The target is a chitin-binding type-4 domain-containing protein from the fungal order Xylariales, and the sequence used here may be a single domain of it. The binding site consists mostly of loops, which offer exposed backbone, polar side chains and a few hydrophobic patches.

Target sequence: MRAITYLSLLAGVAAGCSVTGNVKTTFYGVPDNDPAGSDAIAFSCSSRGFHAGGTGTYGDPLTFASKQGSGYKQCEIVYAPYLKKYIRNEDICAACNTAEWVDVFTGNSQNGGSGQINCENQLTPDAVQSVIRDPPTNLAVDTTPLWNSGTCNTGHVYPNYTPSSYCGGGGSTPTCQTGCSWAGHCIGCSCTTYDDCSDDYICTNGACAQP

The starting design is a 66-residue minibinder that meets the target with an N-terminal loop and two helices.

Starting sequence: VHNFDLDPDYKFDSLEFQEEFIENIKQNIALLEEEMKTTGDSPEKQANLKFLKKALALAEAQKAKQ

The predicted pose of the binder on its target:
């Protein structure tokens, strides 16, 4: 039924959604926290109280720390496309020297010592990232902990995303694809009407998309 | 909390944000102090409380310089 499809598309838009760019993104954990060896955090935003954690869902965001007086409000939830996780401002990062910098907790209260610190460095991207403010609550989530029992989950960062695509109902719009039945008219290729799209694709916001 | 040294020269984006931060830190100090009384004290909690009080003192001192 066509009516059911239409309702699903409207449910994903969050009012007030915006992109913050130039986000230096680093990681911390129990071994390099203050106090060292603790999961202590500055703000009590949830039932975790003054303890870092979170799975990265909207209902259980992963802790991040930010500069004192940063542009993030206490307990604010943002979406980090680099991680495919919701993160919440639960802590103060004393080393952070820009307002946009996020220092993301590695996911649990394990103390992996120097191995965990090496993991934090491996996860840290060279390039600044984007975060999505006031995000839709239904964006894709990877709940895999970044550090777990000696394992550094470097395969669970996602550097190839389009920051502007998250405020329009979730997910990125792909660039014009190839390999469908009508070359040049695949998912992501320009269109005016559905007749400009291959197969049963429809024209949504000027690009061919799944129905 | 990551790193010991808060920036004493930090300037807040607005007076409203500065006052909100001060209010929020005071609330978290009170919550932590209550937790220390009801669930027990520890060196970790004492260190966290010291950090929060330092953050508050710096924010208030910067406000007073205005």
């Amino acid at each position: 039924m066509r009516a059911i499809t239409y309702l699903s598309l409207l449910a994903g838009v969050a009012a007030g959604c915006s992109v913050t760019g130039n986000v230096k993104t680093t990681f911390y954990g129990v071994p390099d926290n203050d106090p060292a060896g603790s999961d202590a955090i500055a703000f009590s935003c949830s039932s975790r109280g003054f303890h870092a954690g979170g799975t990265g869902t909207y209902g259980d965001p992963l802790t991040f720390a930010s500069k004192q007086g940063s542009g993030y409000k206490q307990c604010e939830i943002v979406y980090a496309p680099y991680l495919k996780k919701y993160i919440r401002n639960e802590d103060i990062c004393a080393a952070c020297n820009t307002a946009e910098w996020v220092d993301v907790f590695t996911g649990n209260s394990q103390n992996g010592g120097s191995g965990q610190i090496n993991c934090e460095n491996q996860l840290t991207p060279d390039a600044v990232q984007s975060v999505i403010r006031d995000p839709p609550t239904n964006l894709a989530v990877d709940t895999t902990p970044l550090w777990n029992s000696g394992t550094c989950n470097t395969g669970h960062v996602y550097p190839n995303y389009t920051p502007s695509s998250y405020c329009g109902g979730g997910g990125s719009t792909p660039t014009c694809q190839t390999g469908c039945s009508w070359a040049g008219h695949c998912i992501g290729c320009s269109c005016t009407t559905y007749d400009d799209c291959s197969d049963d694709y429809i024209c949504t916001n000027g690009a061919c998309a799944q129905p | 909390v990551h790193n010991f040294d808060l920036d004493p020269d930090y300037k807040f984006d607005s007076l409203e944000f500065q006052e909100e931060f001060i209010e929020n830190i005071k609330q978290n100090i009170a919550l932590l102090e209550e937790e220390m009384k009801t669930t027990g004290d520890s060196p970790e909690k004492q260190a966290n409380l010291k950090f929060l009080k330092k953050a508050l003192a710096l924010a208030e001192a910067q406000k007073a310089k205005q």

In the starting model, binder helix 1 lies against target Phe43, Phe50 and Gln74, helix 2 runs along the target loop from Pro35 to Ala42, and the N-terminal loop reaches target Asp34, Lys67 to Gly69, Ala94 and Ala95. All structures and binding effects here are computed, and none has been tested by experiment. Each round makes one substitution in the running best.

## Round 1: Glu44 to Leu

Changing binder Glu44 to Leu, in helix 2, is predicted to destabilize the complex. The glutamate rests against target Ser38 and Ala40, close to the like charge of Asp39. Leucine removes that potential repulsion, but the variant cannot be placed reliably on the target. A hydrophobic side chain may suit this polar edge less well than even an unfavorably charged one. Glu44 stays.

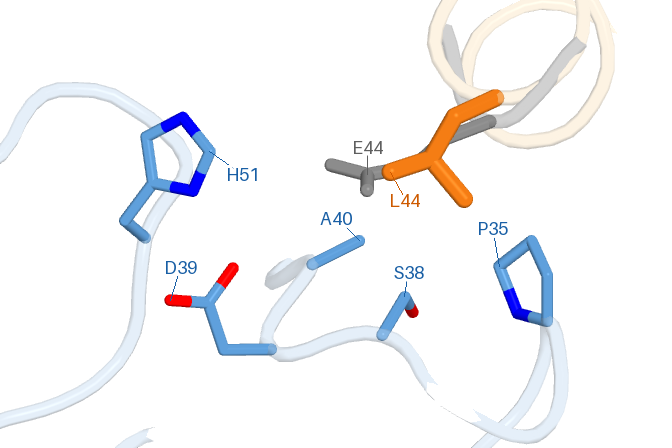
Binder Glu44 to Leu, with the old side chain in gray, the new one in orange, and target Pro35, Ser38, Asp39, Ala40 and His51 in blue. Throughout, dashed lines are the polar contacts of just the one model drawn; the description keeps to bonds found in a majority of the models.

## Round 2: Asn48 to His

With binder Asn48 to His, also in helix 2, predicted affinity falls sharply. The asparagine hydrogen-bonds to the backbone of target Ile41, while the histidine variant has no well-defined binding position. A backbone partner demands a particular distance and angle, which the bulkier ring probably cannot match. Asn48 is retained.

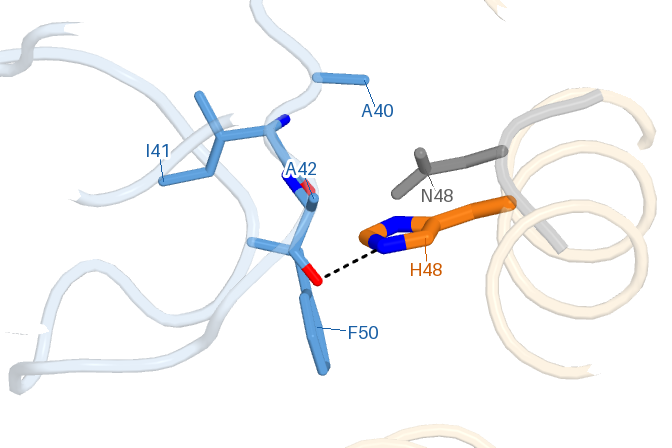
Binder Asn48 to His, beside target Ala40, Ile41, Ala42 and Phe50.

## Round 3: Asn28 to Tyr

A binder carrying Asn28 to Tyr, in helix 1, is predicted to bind far more weakly. Asn28 sits against target Phe43 and Phe50 and forms a hydrogen bond with the backbone of Ser44. Tyrosine could in principle stack with those rings, but the modeled arrangement becomes uncertain. The likely costs are crowding and loss of the backbone bond. The substitution is dropped.

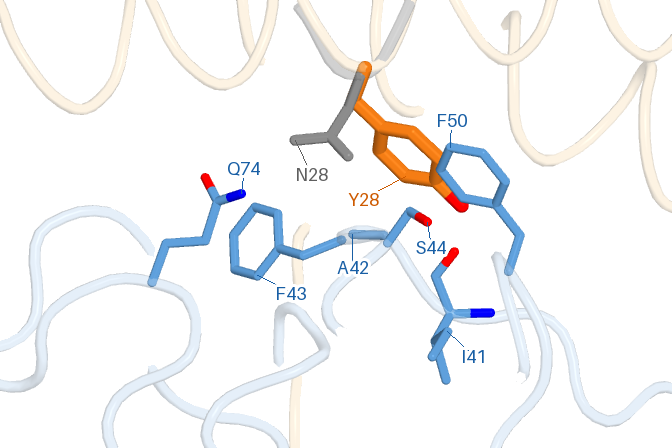
Binder Asn28 to Tyr, overlaid on the earlier design's pose near target Phe43, Ser44, Phe50 and Gln74.

## Round 4: Asn28 to Phe

Binder Asn28 to Phe is predicted to destabilize the complex severely. Again, no dependable placement emerges to replace the asparagine's fit against target Phe43, Ser44 and Phe50. Phenylalanine lacks tyrosine's hydroxyl, so the shared problem appears to be the large ring, the missing amide or both. The starting design remains the running best.

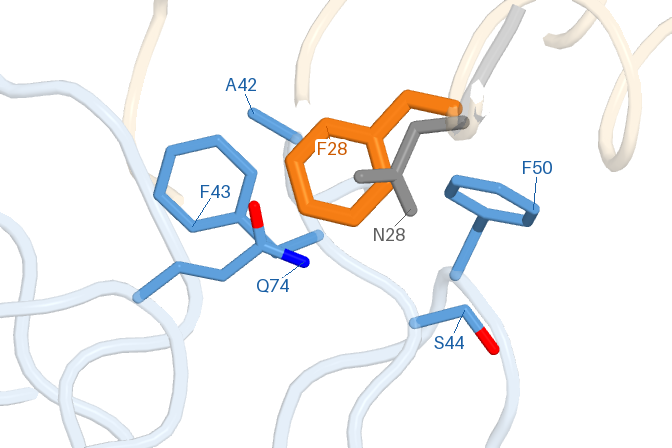
Binder Asn28 to Phe, among target Ala42, Phe43, Ser44, Phe50 and Gln74.

## Round 5: Phe4 to Ser

Predicted affinity rises with Phe4 to Ser in the binder's N-terminal loop. The phenylalanine lies against target Asp34, a poor partner for a hydrophobic ring, whereas serine only grazes target Ala94 and Ala95. The gain may come from removing that mismatch or letting the loop settle differently. Ser4 is carried forward in the new running best.

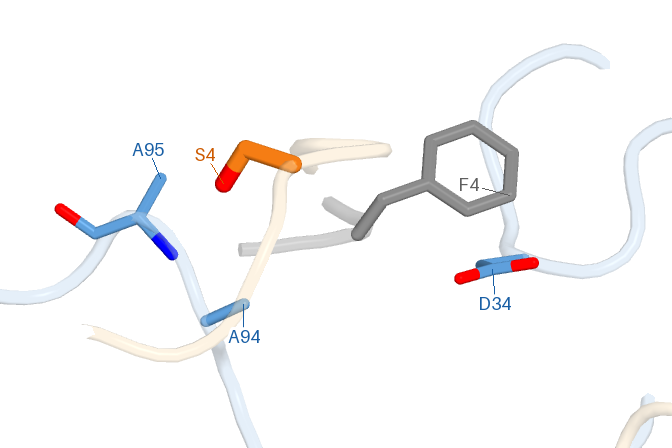
Binder Phe4 to Ser, with target Asp34, Ala94 and Ala95.

## Round 6: Asn28 to Gln

Changing binder Asn28 to Gln makes predicted affinity fall steeply. Glutamine keeps the amide that asparagine offers to the backbone of target Ser44 and adds just one methylene, yet the binder's position becomes unreliable. Together with the aromatic variants, this suggests that the space beside target Phe43 and Phe50 accepts little beyond asparagine's length. Asn28 stays.

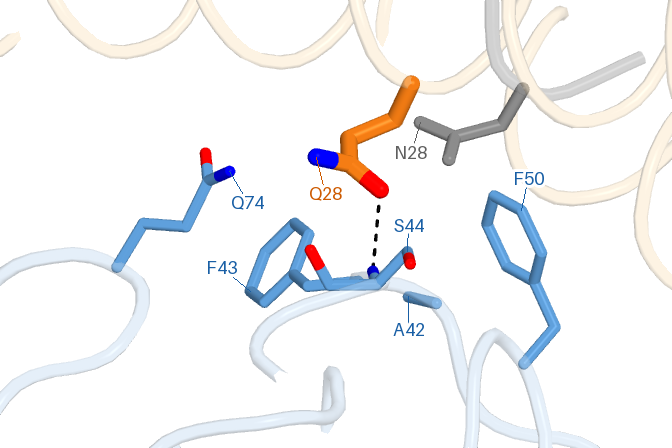
Binder Asn28 to Gln, near target Ala42, Phe43, Ser44, Phe50 and Gln74.

## Round 7: Asn24 to Ser

Binder Asn24 to Ser, in helix 1, leaves predicted affinity essentially unchanged. In the running best, Asn24 touches target Gln74 without the hydrogen bond it makes in the starting model. Serine keeps the contact and forms such a bond, perhaps gaining little because these groups can also bond to water. The running best keeps Asn24.

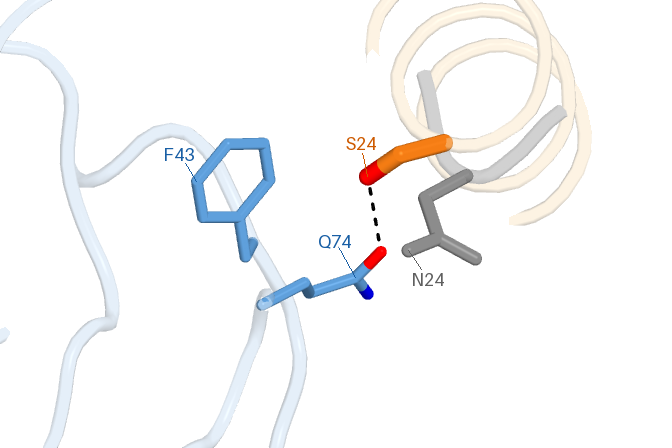
Binder Asn24 to Ser, next to target Phe43 and Gln74.

## Round 8: Asn28 to Tyr

Binder Asn28 to Tyr, now in the Ser4 background, is again predicted to destabilize the complex greatly. The amide that bonds to the backbone of target Ser44 is removed, and the variant finds no trustworthy fit. The altered N-terminal loop does not appear to relax the demands on helix 1. Tyrosine is discarded.

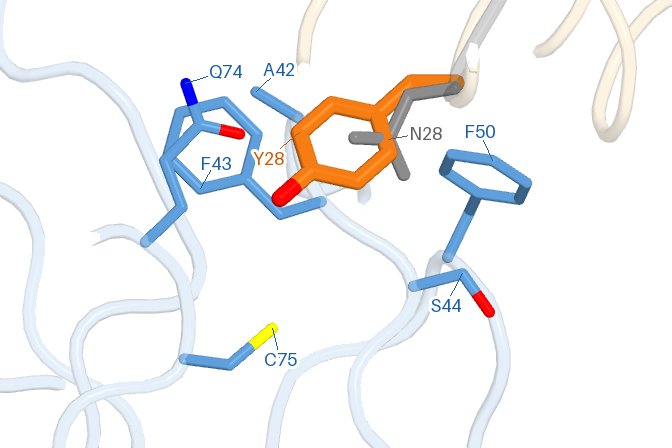
Binder Asn28 to Tyr, superimposed on the earlier design's pose beside target Phe43, Ser44, Phe50, Gln74 and Cys75.

## Round 9: Asn48 to His

With Asn48 to His added to Ser4, the binder is predicted to bind much more weakly. As in round 2, the substitution replaces the side chain bonded to the backbone of target Ile41 and leaves the binding geometry unresolved. The agreement between backgrounds points to a local need for a compact amide. Asn48 remains.

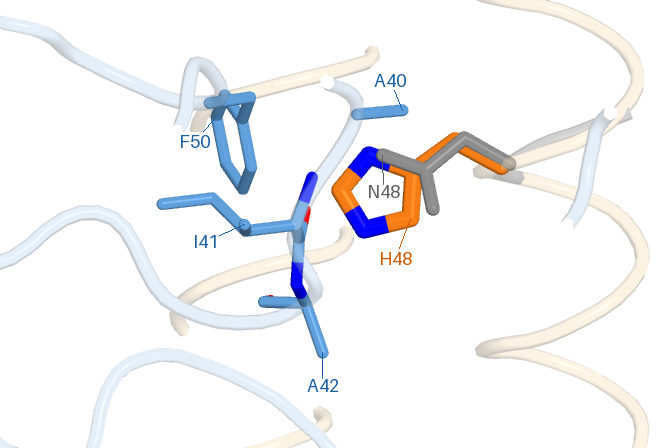
Binder Asn48 to His, overlaid on the earlier design's pose with target Ala40, Ile41, Ala42 and Phe50.

## Round 10: Leu6 to Lys

Predicted affinity falls with Leu6 to Lys in the binder's loop. Leucine nestles against target Ala94, which lysine hardly reaches. A small hydrophobic contact seems to be traded for a charge with no partner on the target. Leu6 is kept.

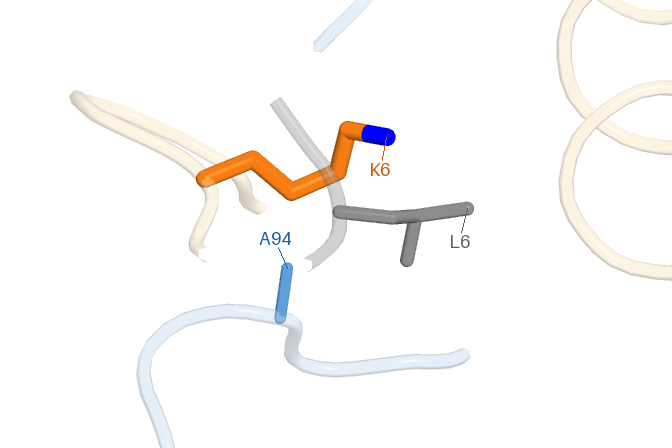
Binder Leu6 to Lys near target Ala94, with the old binder superimposed on the new pose.

## Round 11: Glu35 to Val

Binder Glu35 to Val, in helix 1, is predicted to destabilize the complex. The glutamate only brushes target Phe50, and valine makes no consistent contact, so the interface explains little here. One possibility is that β-branched valine supports the helix less well. Glu35 stays.

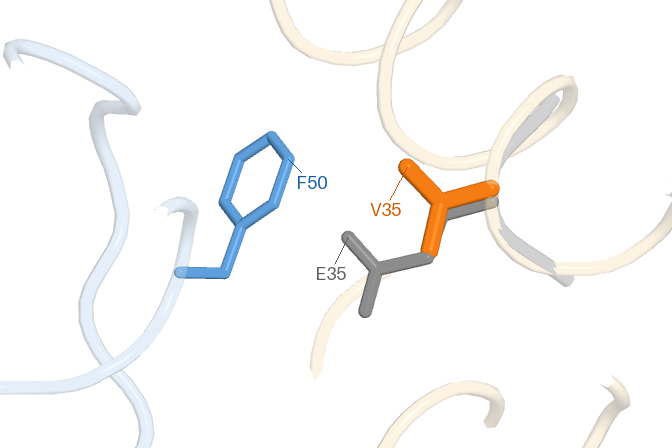
Binder Glu35 to Val, shown with target Phe50.

## Round 12: His2 to Lys

With His2 to Lys, near its N-terminus, the binder is predicted to bind about as tightly as before. Histidine leans on target Ala95, while lysine makes only a glancing contact with target Asp32. The opposite charges form no salt bridge, though a weak attraction might offset the lost packing. His2 is retained.

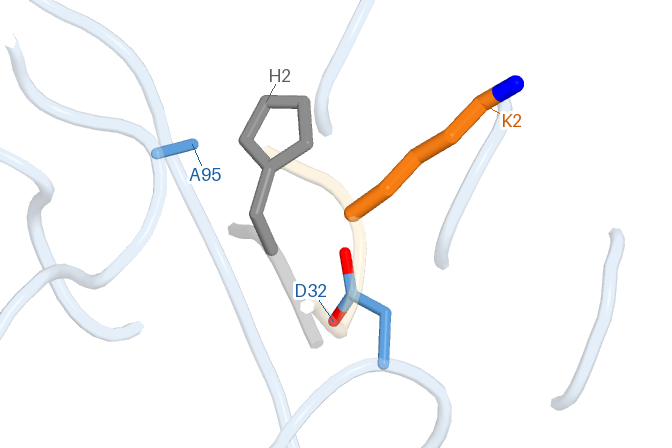
Binder His2 to Lys, with target Asp32 and Ala95.

## Round 13: Asn3 to Gly

Asn3 to Gly in the binder's loop is predicted to stabilize the complex. In the running best, Asn3 hydrogen-bonds to the backbone of target Asn33 and lies against Asn33 and Asp34. Glycine merely skims target Asp34 and Ala94, so its own contacts do not account for the gain. Its greater backbone freedom may help neighboring residues fit. Gly3 joins Ser4 in the running best.

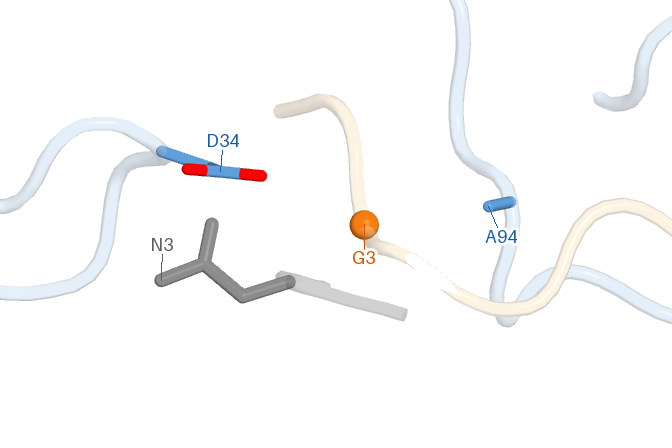
Binder Asn3 to Gly beside target Asp34 and Ala94, with the old binder overlaid on the new pose.

## Round 14: Phe12 to Ile

After Phe12 to Ile, further along the loop, the binder is predicted to bind more tightly. Phenylalanine rests on target Gly69, whereas isoleucine has no persistent contact with the target. New interactions appear elsewhere: binder Val1 forms a backbone-to-backbone hydrogen bond with target Asp34, binder Gln18 hydrogen-bonds to target Gln68, and binder Phe21 meets target Phe43. Removing the ring may let the binder seat itself differently. Ile12 is carried forward with Gly3 and Ser4.

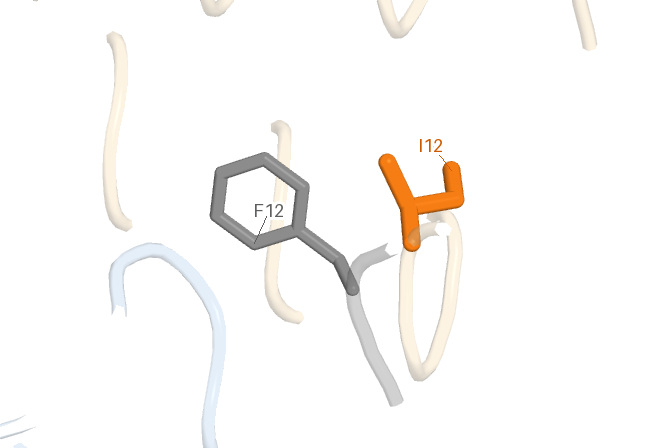
Binder Phe12 to Ile, with the old binder overlaid on the new pose and no target residue near enough to draw.

## Round 15: Leu31 to Gln

Changing binder Leu31 to Gln, in helix 1, makes predicted affinity fall. Leucine packs against target Phe50, and glutamine keeps that contact while adding a hydrogen bond to target Ser44. The bond apparently does not repay the cost of putting a polar amide in place of hydrocarbon beside the ring. Leu31 stays.

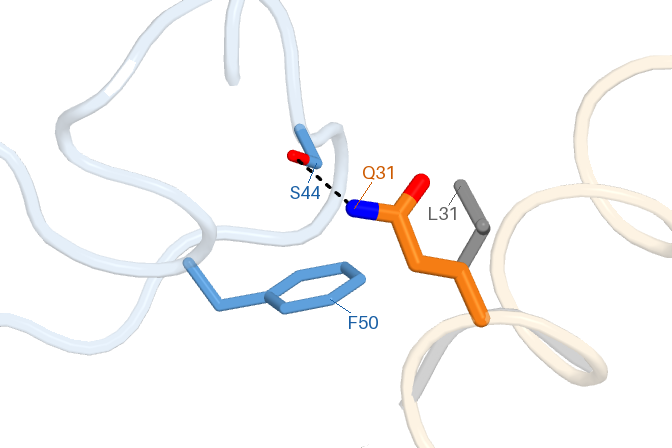
Binder Leu31 to Gln, next to target Ser44 and Phe50.

## Round 16: Phe17 to Asn

Predicted affinity holds roughly steady with binder Phe17 to Asn, in helix 1. The ring lies across target Gly69 and Gly71, while asparagine reaches only Gly69. This contact with a glycine-rich loop seems to gain little from an aromatic side chain. The running best keeps Phe17.

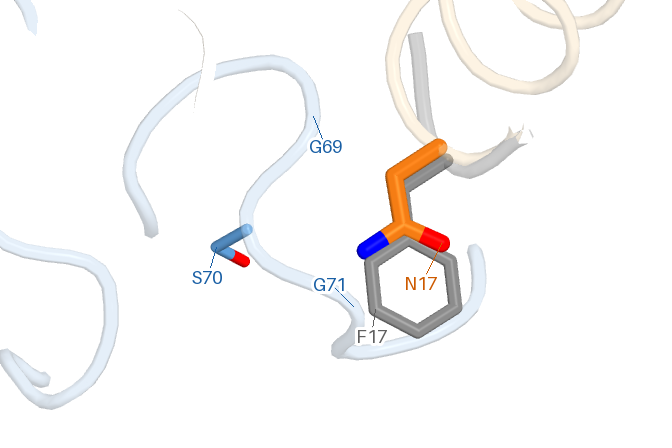
Binder Phe17 to Asn, alongside target Gly69, Ser70 and Gly71.

## Round 17: Leu31 to Val

Binder Leu31 to Val is predicted to leave the complex about as stable as before. Both side chains sit against target Phe50. Set beside the glutamine result, this suggests that nonpolar character matters more here than exact size. Leu31 is retained.

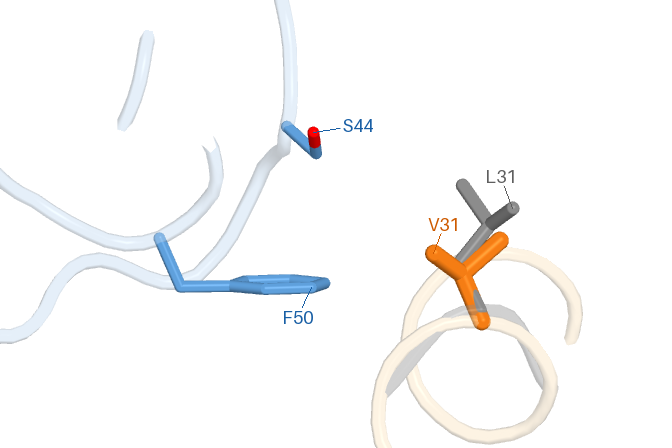
Binder Leu31 to Val, beside target Ser44 and Phe50.

## The resulting design

The overall best design comes from round 14 and carries Asn3 to Gly, Phe4 to Ser and Phe12 to Ile. It is predicted to bind far more tightly than the starting design, and its interface is modeled with confidence.

Final sequence: VHGSDLDPDYKIDSLEFQEEFIENIKQNIALLEEEMKTTGDSPEKQANLKFLKKALALAEAQKAKQ

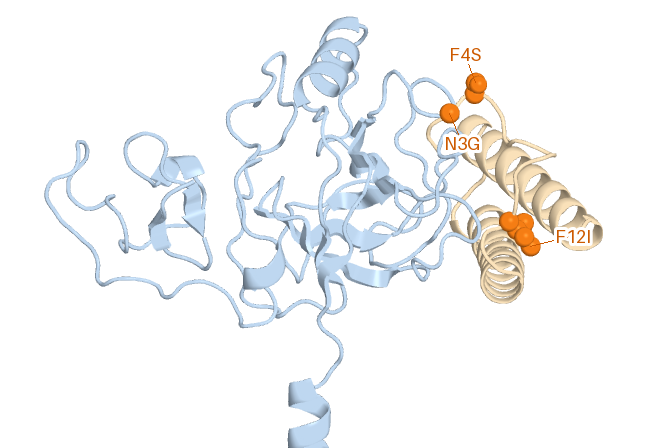
The whole final complex, with the target in pale blue, the binder in pale orange, and the side chains that differ from the start as orange spheres.

## What the predictions favor

The predictions favor compact asparagines at binder positions 28 and 48, hydrogen-bonded to the backbone of target Ser44 and Ile41, respectively. Hydrophobic contacts surround them: binder Phe21 meets target Phe43 and Ile92, binder Leu31 and Leu32 cover target Phe50, and binder Leu52 touches target Ala42. Of these hydrophobic positions only 31 is varied, and it accepts leucine or valine. Further out, salt bridges join binder Asp13 to target Lys67 and binder Glu20 to target Lys73, though no round tests their contribution.

In the binder's N-terminal loop, the predictions favor small residues at positions 3 and 4, isoleucine over phenylalanine at 12, and a nonpolar leucine at 6 against target Ala94. The three retained substitutions make little direct contact and probably help other residues fit. In the final model, binder Val1 and His2 form backbone hydrogen bonds with the target loops around Asp34 and Ile92, and His2 also reaches target Tyr28 and Asp103.

The models argue most strongly against larger side chains at binder positions 28 and 48, even glutamine at 28. They also disfavor lysine at 6, glutamine at 31, and the hydrophobic replacements tried for Glu35 and Glu44. An added hydrogen bond at 24 or 31 does not raise predicted affinity. The favored binder keeps both short amides on the target's backbone, nonpolar side chains against target Phe50, and little bulk at positions 3 and 4.